User: The target is a TauD/TfdA-like domain-containing protein: MMGMLYAKVIPKQGGGDTLWVNMVELYNQELSSGMKEMLSKLTAEHSMIKSHKQSLQHDDNDDNKNNSSLTNHPVICEHGIPKEKYLYVNMSATTKINELNEEESNLLLKYLFSLVSKRPDLICRWKWSENDVCLWHQPTTQHYATANYWPQHRQMHRCAIMQRTEII

The starting minibinder is: SREVSSRERDEYIREVFRRVAERLRGRDLSAREALRIFIEEARREARRRGRRVEIRLLGAPFIGSLEYPFKRVRIRLFN

Here is the predicted structure of the unmutated complex.
Amino acid sequence: MMGMLYAKVIPKQGGGDTLWVNMVELYNQELSSGMKEMLSKLTAEHSMIKSHKQSLQHDDNDDNKNNSSLTNHPVICEHGIPKEKYLYVNMSATTKINELNEEESNLLLKYLFSLVSKRPDLICRWKWSENDVCLWHQPTTQHYATANYWPQHRQMHRCAIMQRTEII
Amino acid sequence: SREVSSRERDEYIREVFRRVAERLRGRDLSAREALRIFIEEARREARRRGRRVEIRLLGAPFIGSLEYPFKRVRIRLFN
Repeated sequence: MMGMLYAKVIPKQGGGDTLWVNMVELYNQELSSGMKEMLSKLTAEHSMIKSHKQSLQHDDNDDNKNNSSLTNHPVICEHGIPKEKYLYVNMSATTKINELNEEESNLLLKYLFSLVSKRPDLICRWKWSENDVCLWHQPTTQHYATANYWPQHRQMHRCAIMQRTEII
Repeated sequence: SREVSSRERDEYIREVFRRVAERLRGRDLSAREALRIFIEEARREARRRGRRVEIRLLGAPFIGSLEYPFKRVRIRLFN
């Protein structure tokens, strides 16, 4: 599944940079073998409503506005040839770990979400100019928009391409 | 030549995104391959509109040791 972003309106003073995180390297380098083994048995629920709510105030023309589905995926997924394992959770969409009770799920997800702060070297920061287009591999990355442009006007057009239909 | 209005450029980009999304549906491709398809559709759509398009590749840092390309371009559309 590929993501695409187009920068329609960017404040002249900047702000609203996007951060991407390499979730393959995070899996490889920040998870112990014990954590990898445990996580390999788990699945997580992802909400398109949660993801859309984070983007709606900044995108007047988001093609995803009416998507309300919940999906389930392994916490540890694979991509490519040869297959690379990656951590497939993110703060914007992941709602729970299905095999755990509510407290266990919340605590584990809080920990997993925190791993990004330990590895700033796995983060790419992009400063937008108007008419910039970015394409990225959405499953193996996690991204954030910073909010340091408010109250200046910022407008992005986002398209999520290709649902991942194979889970290994 | 002069650039088209930002409204026309937005409509152009949305159509390019729609066509790219259709070609990538159900496929698990790298960002490099997706960029190639994006460039093809961007050029095709410019021709359909009778416009000239300029596509500049922008550098993207490669994060870590694995194939994680973002690809970044800048699009300018002219009469």

Model: All structures here, and all verdicts on whether binding rises, falls or holds, are computed rather than measured.

User: Binder R72, in strand 2, rests against target W126 and C134. True or false: R72->V would cost some binding.

Model: False; predicted binding is retained. Valine touches the same pair, suggesting the charge is dispensable, though binder V73 stops packing against target V133. The starting design remains the baseline.

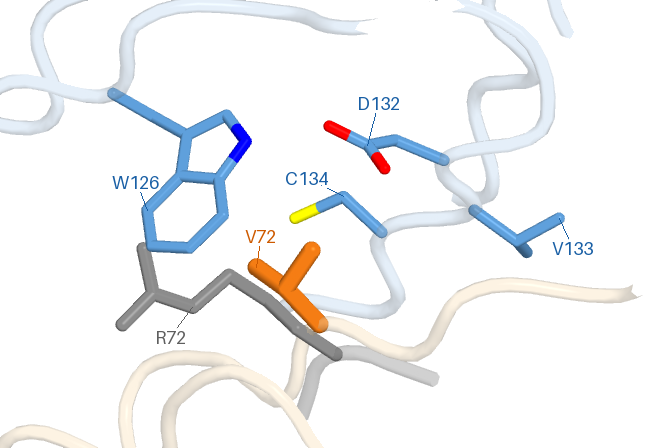
R72->V beside target W126 and C134, with the old side chain gray, the new one orange and target residues blue. In every panel, a dashed line is a polar contact in that particular model; the description keeps to bonds found in a majority of the models.

User: Binder loop residue P69 only grazes target L135, W136 and H137. Would P69->Q tighten or loosen the grip?

Model: Tighten it, by prediction. Q69 forms a backbone hydrogen bond with target H137, bonds to T140's side chain and backbone, and contacts T141. Binder L35 also reaches target L135. Glutamine probably helps by supplying hydrogen-bond donors that proline lacks. This mutant becomes the baseline.

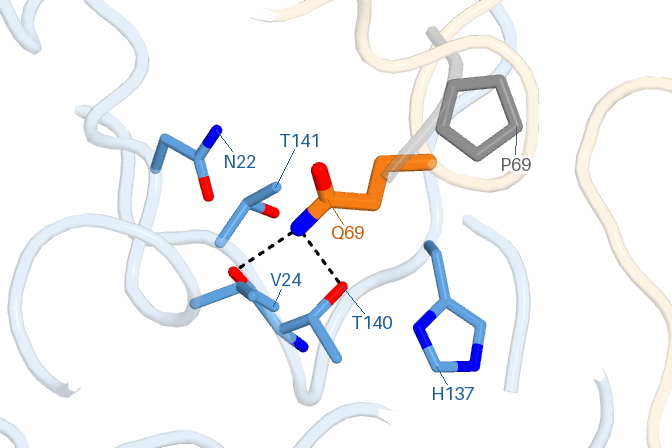
P69->Q near target H137, T140 and T141, with the old binder overlaid on the new pose.

User: Binder A34, in helix 2, sits against target M2. Is the A34->E mutant going to bind worse?

Model: Yes, far worse in the model. Glutamate still touches M2, and binder D10 gains contact with target Y6, but binder L35 loses target L135. A larger, charged group likely fits poorly against methionine. A34 stays.

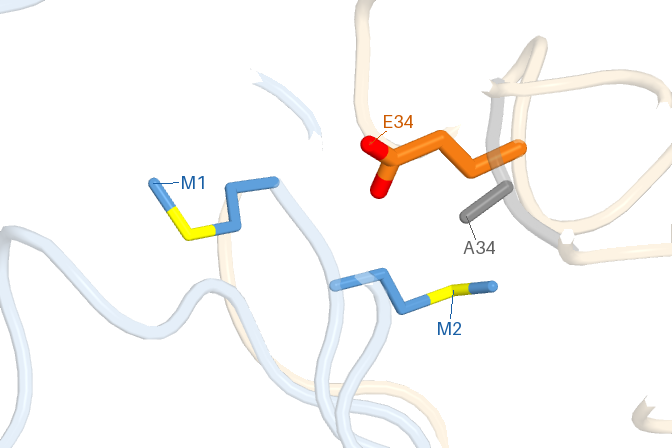
A34->E beside target M1 and M2.

User: Binder R9, in helix 1, touches and hydrogen-bonds to target N131. Does R9->K make the binder stick better?

Model: No, predicted binding stays roughly where it is. Lysine keeps both interactions, so either long donor seems adequate. The baseline keeps R9.

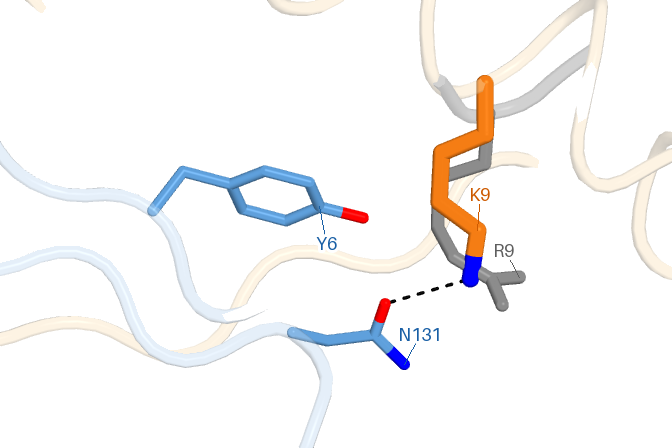
R9->K near target Y6 and N131.

User: Binder I75, in strand 2, pairs its backbone with target N131. True or false: I75->L would cost some binding.

Model: False; binding is expected to hold. The backbone bond survives, plausibly because it depends little on the side chain. Binder I63 picks up target D121, while binder R74 slips off N131. The baseline is unchanged.

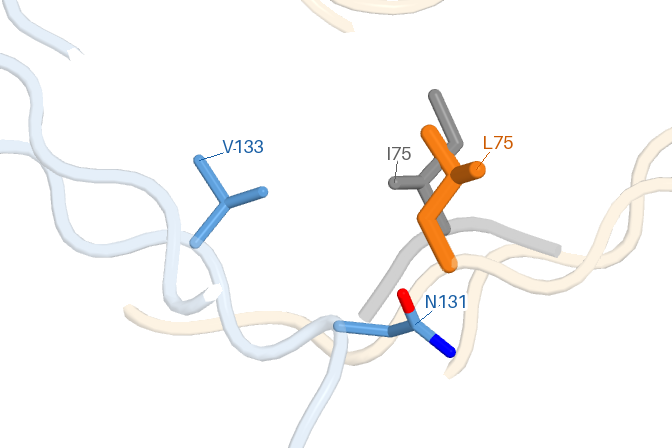
I75->L beside target N131 and V133.

User: Binder Q69 engages target H137, T140 and T141. Binder R74, in strand 2, bonds to target S129, touches N131 and forms a salt bridge with D132. Would Q69->H plus R74->N tighten or loosen the grip?

Model: Loosen it, the prediction says. H69 retains target H137 and T140 but loses T141 and the bond to T140's backbone. N74 hydrogen-bonds to target D132 and the E130 backbone, giving up S129 and the salt bridge. Either set of losses could be responsible, and neither replacement is kept.

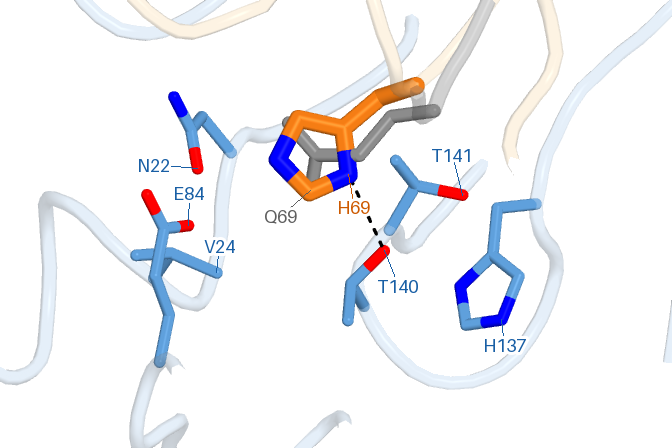
Q69->H near target H137, T140 and T141.

User: In a binder loop, G26 has no stable partner, L29 brushes target M2 and H137, and S30 brushes M2. Is the G26->F, L29->S, S30->L mutant going to bind worse?

Model: Yes, it is predicted to be far worse and is dropped. It cannot be placed reliably on the target, so contacts offer no explanation. Losing a flexible glycine and reshuffling nonpolar residues might distort the loop.

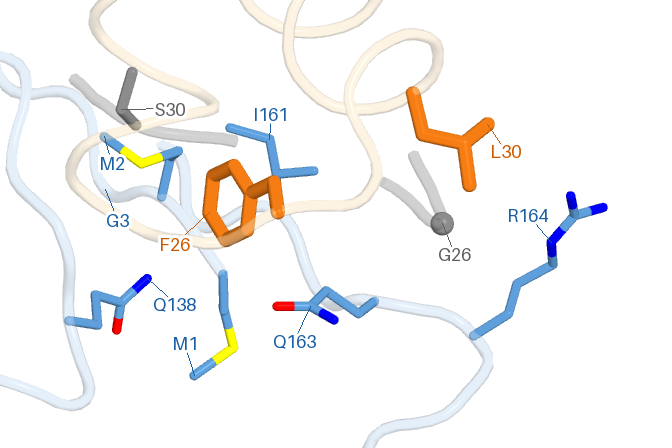
S30->L and G26->F near target M2, I161 and R164, with the mutant overlaid on the earlier pose.

User: Binder loop residue L66 lightly touches target N22. Does L66->Y make the binder stick better?

Model: No, computed binding hardly moves. Tyrosine also just skims N22, so its ring apparently adds little, although binder A21 gains target I161. L66 stays.

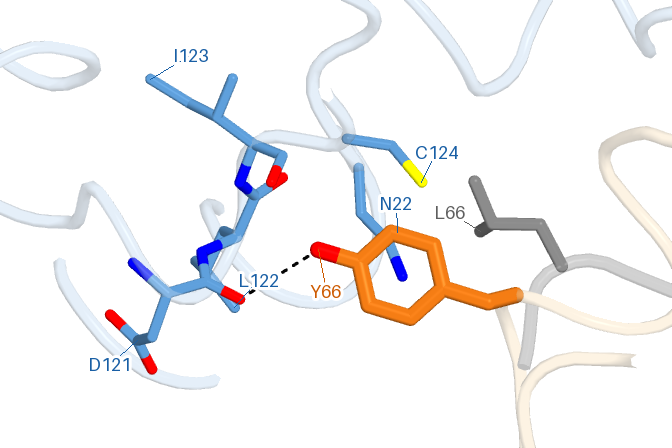
L66->Y near target N22, L122 and C124.

User: Binder R14, in helix 1, lies near the likewise positive target K8. True or false: R14->A would cost some binding.

Model: False; modelled binding is retained. Alanine grazes target H157, and binder D10 gains a hydrogen bond to target Y6. Removing the charge brings no clear benefit, so any repulsion is probably mild. The baseline stands.

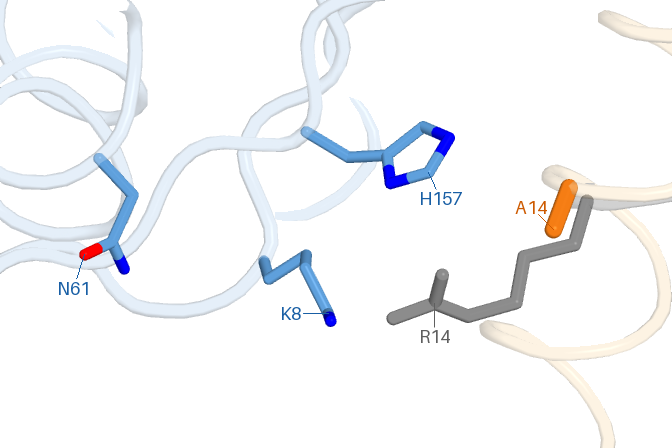
R14->A near target K8 and H157.

User: Binder F38, in helix 2, contacts target V133. In strand 2, binder F70 contacts target W20 and C134, and binder R72 meets target W126. Would F38->H, F70->L and R72->Y tighten or loosen the grip?

Model: Neither, going by the prediction. H38 meets target L135, L70 adds target C124 and W136, and Y72 spans target W20, C124, W126 and C134. Broader packing may offset a more polar residue at 38, but the effects cannot be separated. None is carried forward.

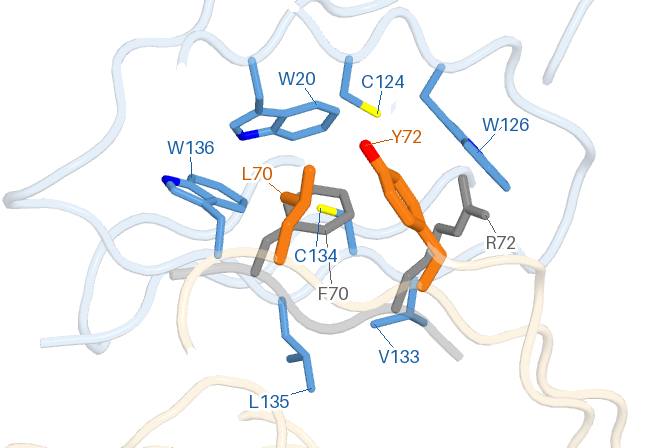
F70->L and R72->Y against target W20, C124, W126 and W136.

User: Binder loop residue F62 lies against target I123 and C124, and binder F70 against target W20 and C134. Is the F62->E, F70->M mutant going to bind worse?

Model: No, it is predicted to bind better and becomes the baseline. E62 has no lasting target contact, while M70 keeps both partners and adds target C124 and W136. Flexible methionine may suit this nonpolar patch, but leucine reaches the same residues in the previous mutant without a net gain, so contacts alone do not settle the cause.

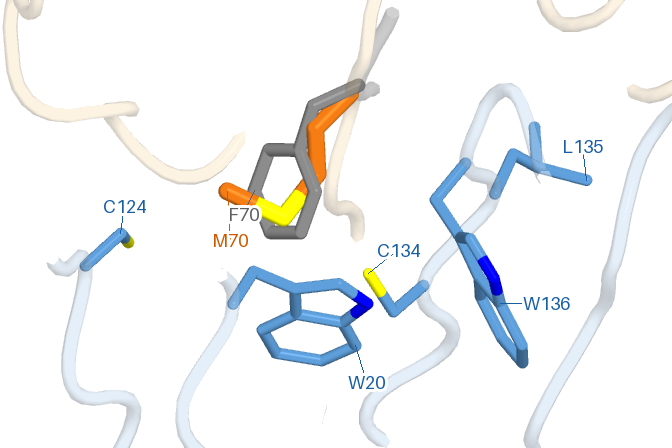
F70->M among target W20, C124, C134 and W136.

User: Binder loop residue P61 touches target C124, and binder K71, in strand 2, pairs backbones with target L135. Do P61->I and K71->F make the binder stick better?

Model: No, predicted binding is far worse. Both contacts persist and binder A31 gains target M2, but binder L35 loses L135, and binder Q69 loses bonds to target N22 and the T140 backbone. Lost proline rigidity or added aromatic bulk may shift the neighboring interface. Both replacements are dropped.

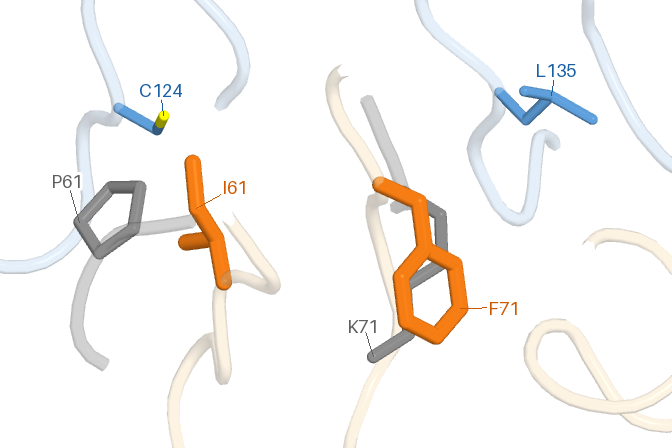
K71->F and P61->I near target C124 and L135.

User: Binder I13, in helix 1, leans on target Y6. Binder loop residue Y68 touches target H79 and P82, hydrogen-bonding to H79. True or false: I13->K with Y68->F would cost some binding.

Model: True, the model shows a loss. Both keep their packing, and K13 bonds to target N131, but F68 lacks the hydroxyl for H79. Bonds from binder R9 to target Y6 and binder R74 to target S129 also vanish. The missing hydroxyl or the added charge could be responsible. The baseline stands.

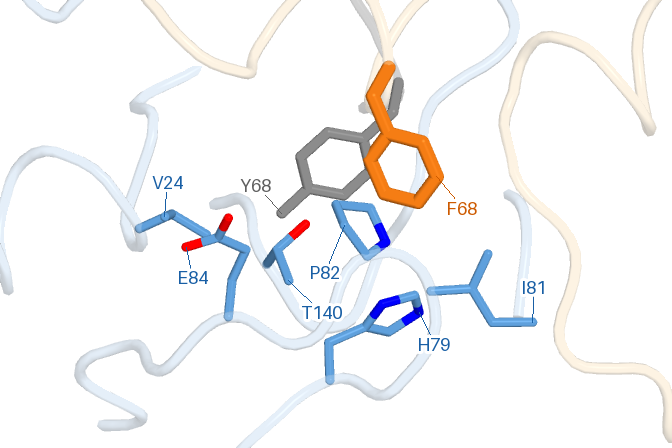
Y68->F beside target H79 and P82.

User: Binder V73, in strand 2, nestles against target V133 and pairs with its backbone. Would V73->R tighten or loosen the grip?

Model: Loosen it greatly, by prediction, and no trustworthy bound arrangement emerges. A long, charged side chain probably cannot fit this nonpolar spot while the strands stay paired. V73 stays.

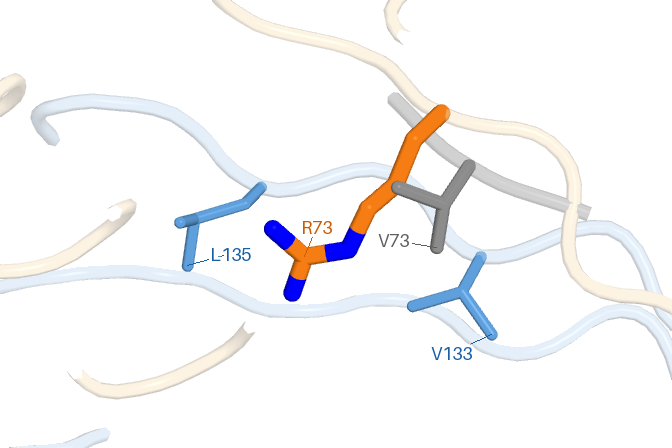
V73->R near target V133 and L135.

User: Binder A21, in helix 1, touches target I161, binder K71 pairs with target L135, and binder R72 contacts target W126 and C134. Is the A21->S, K71->A, R72->V mutant going to bind worse?

Model: No, better in the model, and it becomes the baseline. S21 just brushes target M4, while A71 and V72 preserve the strand's contacts. Binder E62, S65 and L66 gain target W126, N22 and W20 respectively, while binder L35 loses L135 and binder I63 loses target C124. Smaller strand side chains may let the loop settle differently. R72->V alone is neutral in the starting design, hinting that the other replacements or the combination matter.

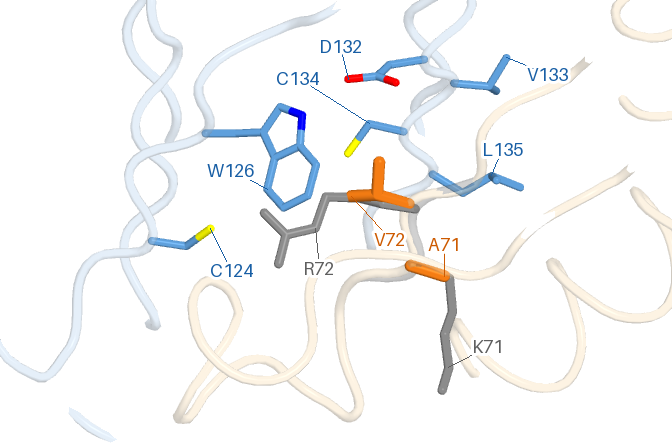
R72->V and K71->A beside target W126, C134 and L135.

User: Which design comes out best, and what does this target want?

Model: The best carries A21->S, F62->E, P69->Q, F70->M, K71->A and R72->V, and is predicted to bind far better than the start: SREVSSRERDEYIREVFRRVSERLRGRDLSAREALRIFIEEARREARRRGRRVEIRLLGAPEIGSLEYQMAVVRIRLFN

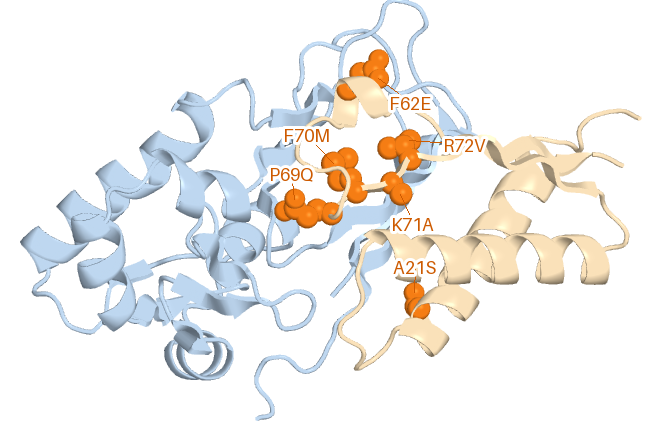
The final complex, with the target pale blue, the binder pale orange and side chains that differ from the start as orange spheres.

The predictions favor a binder whose backbone at 69, 71, 73 and 75 pairs with target H137, L135, V133 and N131. Along that stretch, they favor glutamine at 69 for target T140, a nonpolar residue such as methionine at 70 for target W20 and W136, and compact valine at 73. Grouped replacements tentatively support a small residue at 71, arginine at 74 for target D132, and tyrosine at 68.

On the binder's helices, F17, V20, L24, A34 and F38 cover a nonpolar surface including target M2, M4 and V133, while binder R9 and D10 make polar links to target N131, Y6 and K8. Binder positions 9, 14, 66, 72 and 75 tolerate the replacements tried. The predictions argue against large charged residues at 34 and 73, against changing 26, 29 and 30 together as tried here, and against combining isoleucine at 61 with phenylalanine at 71.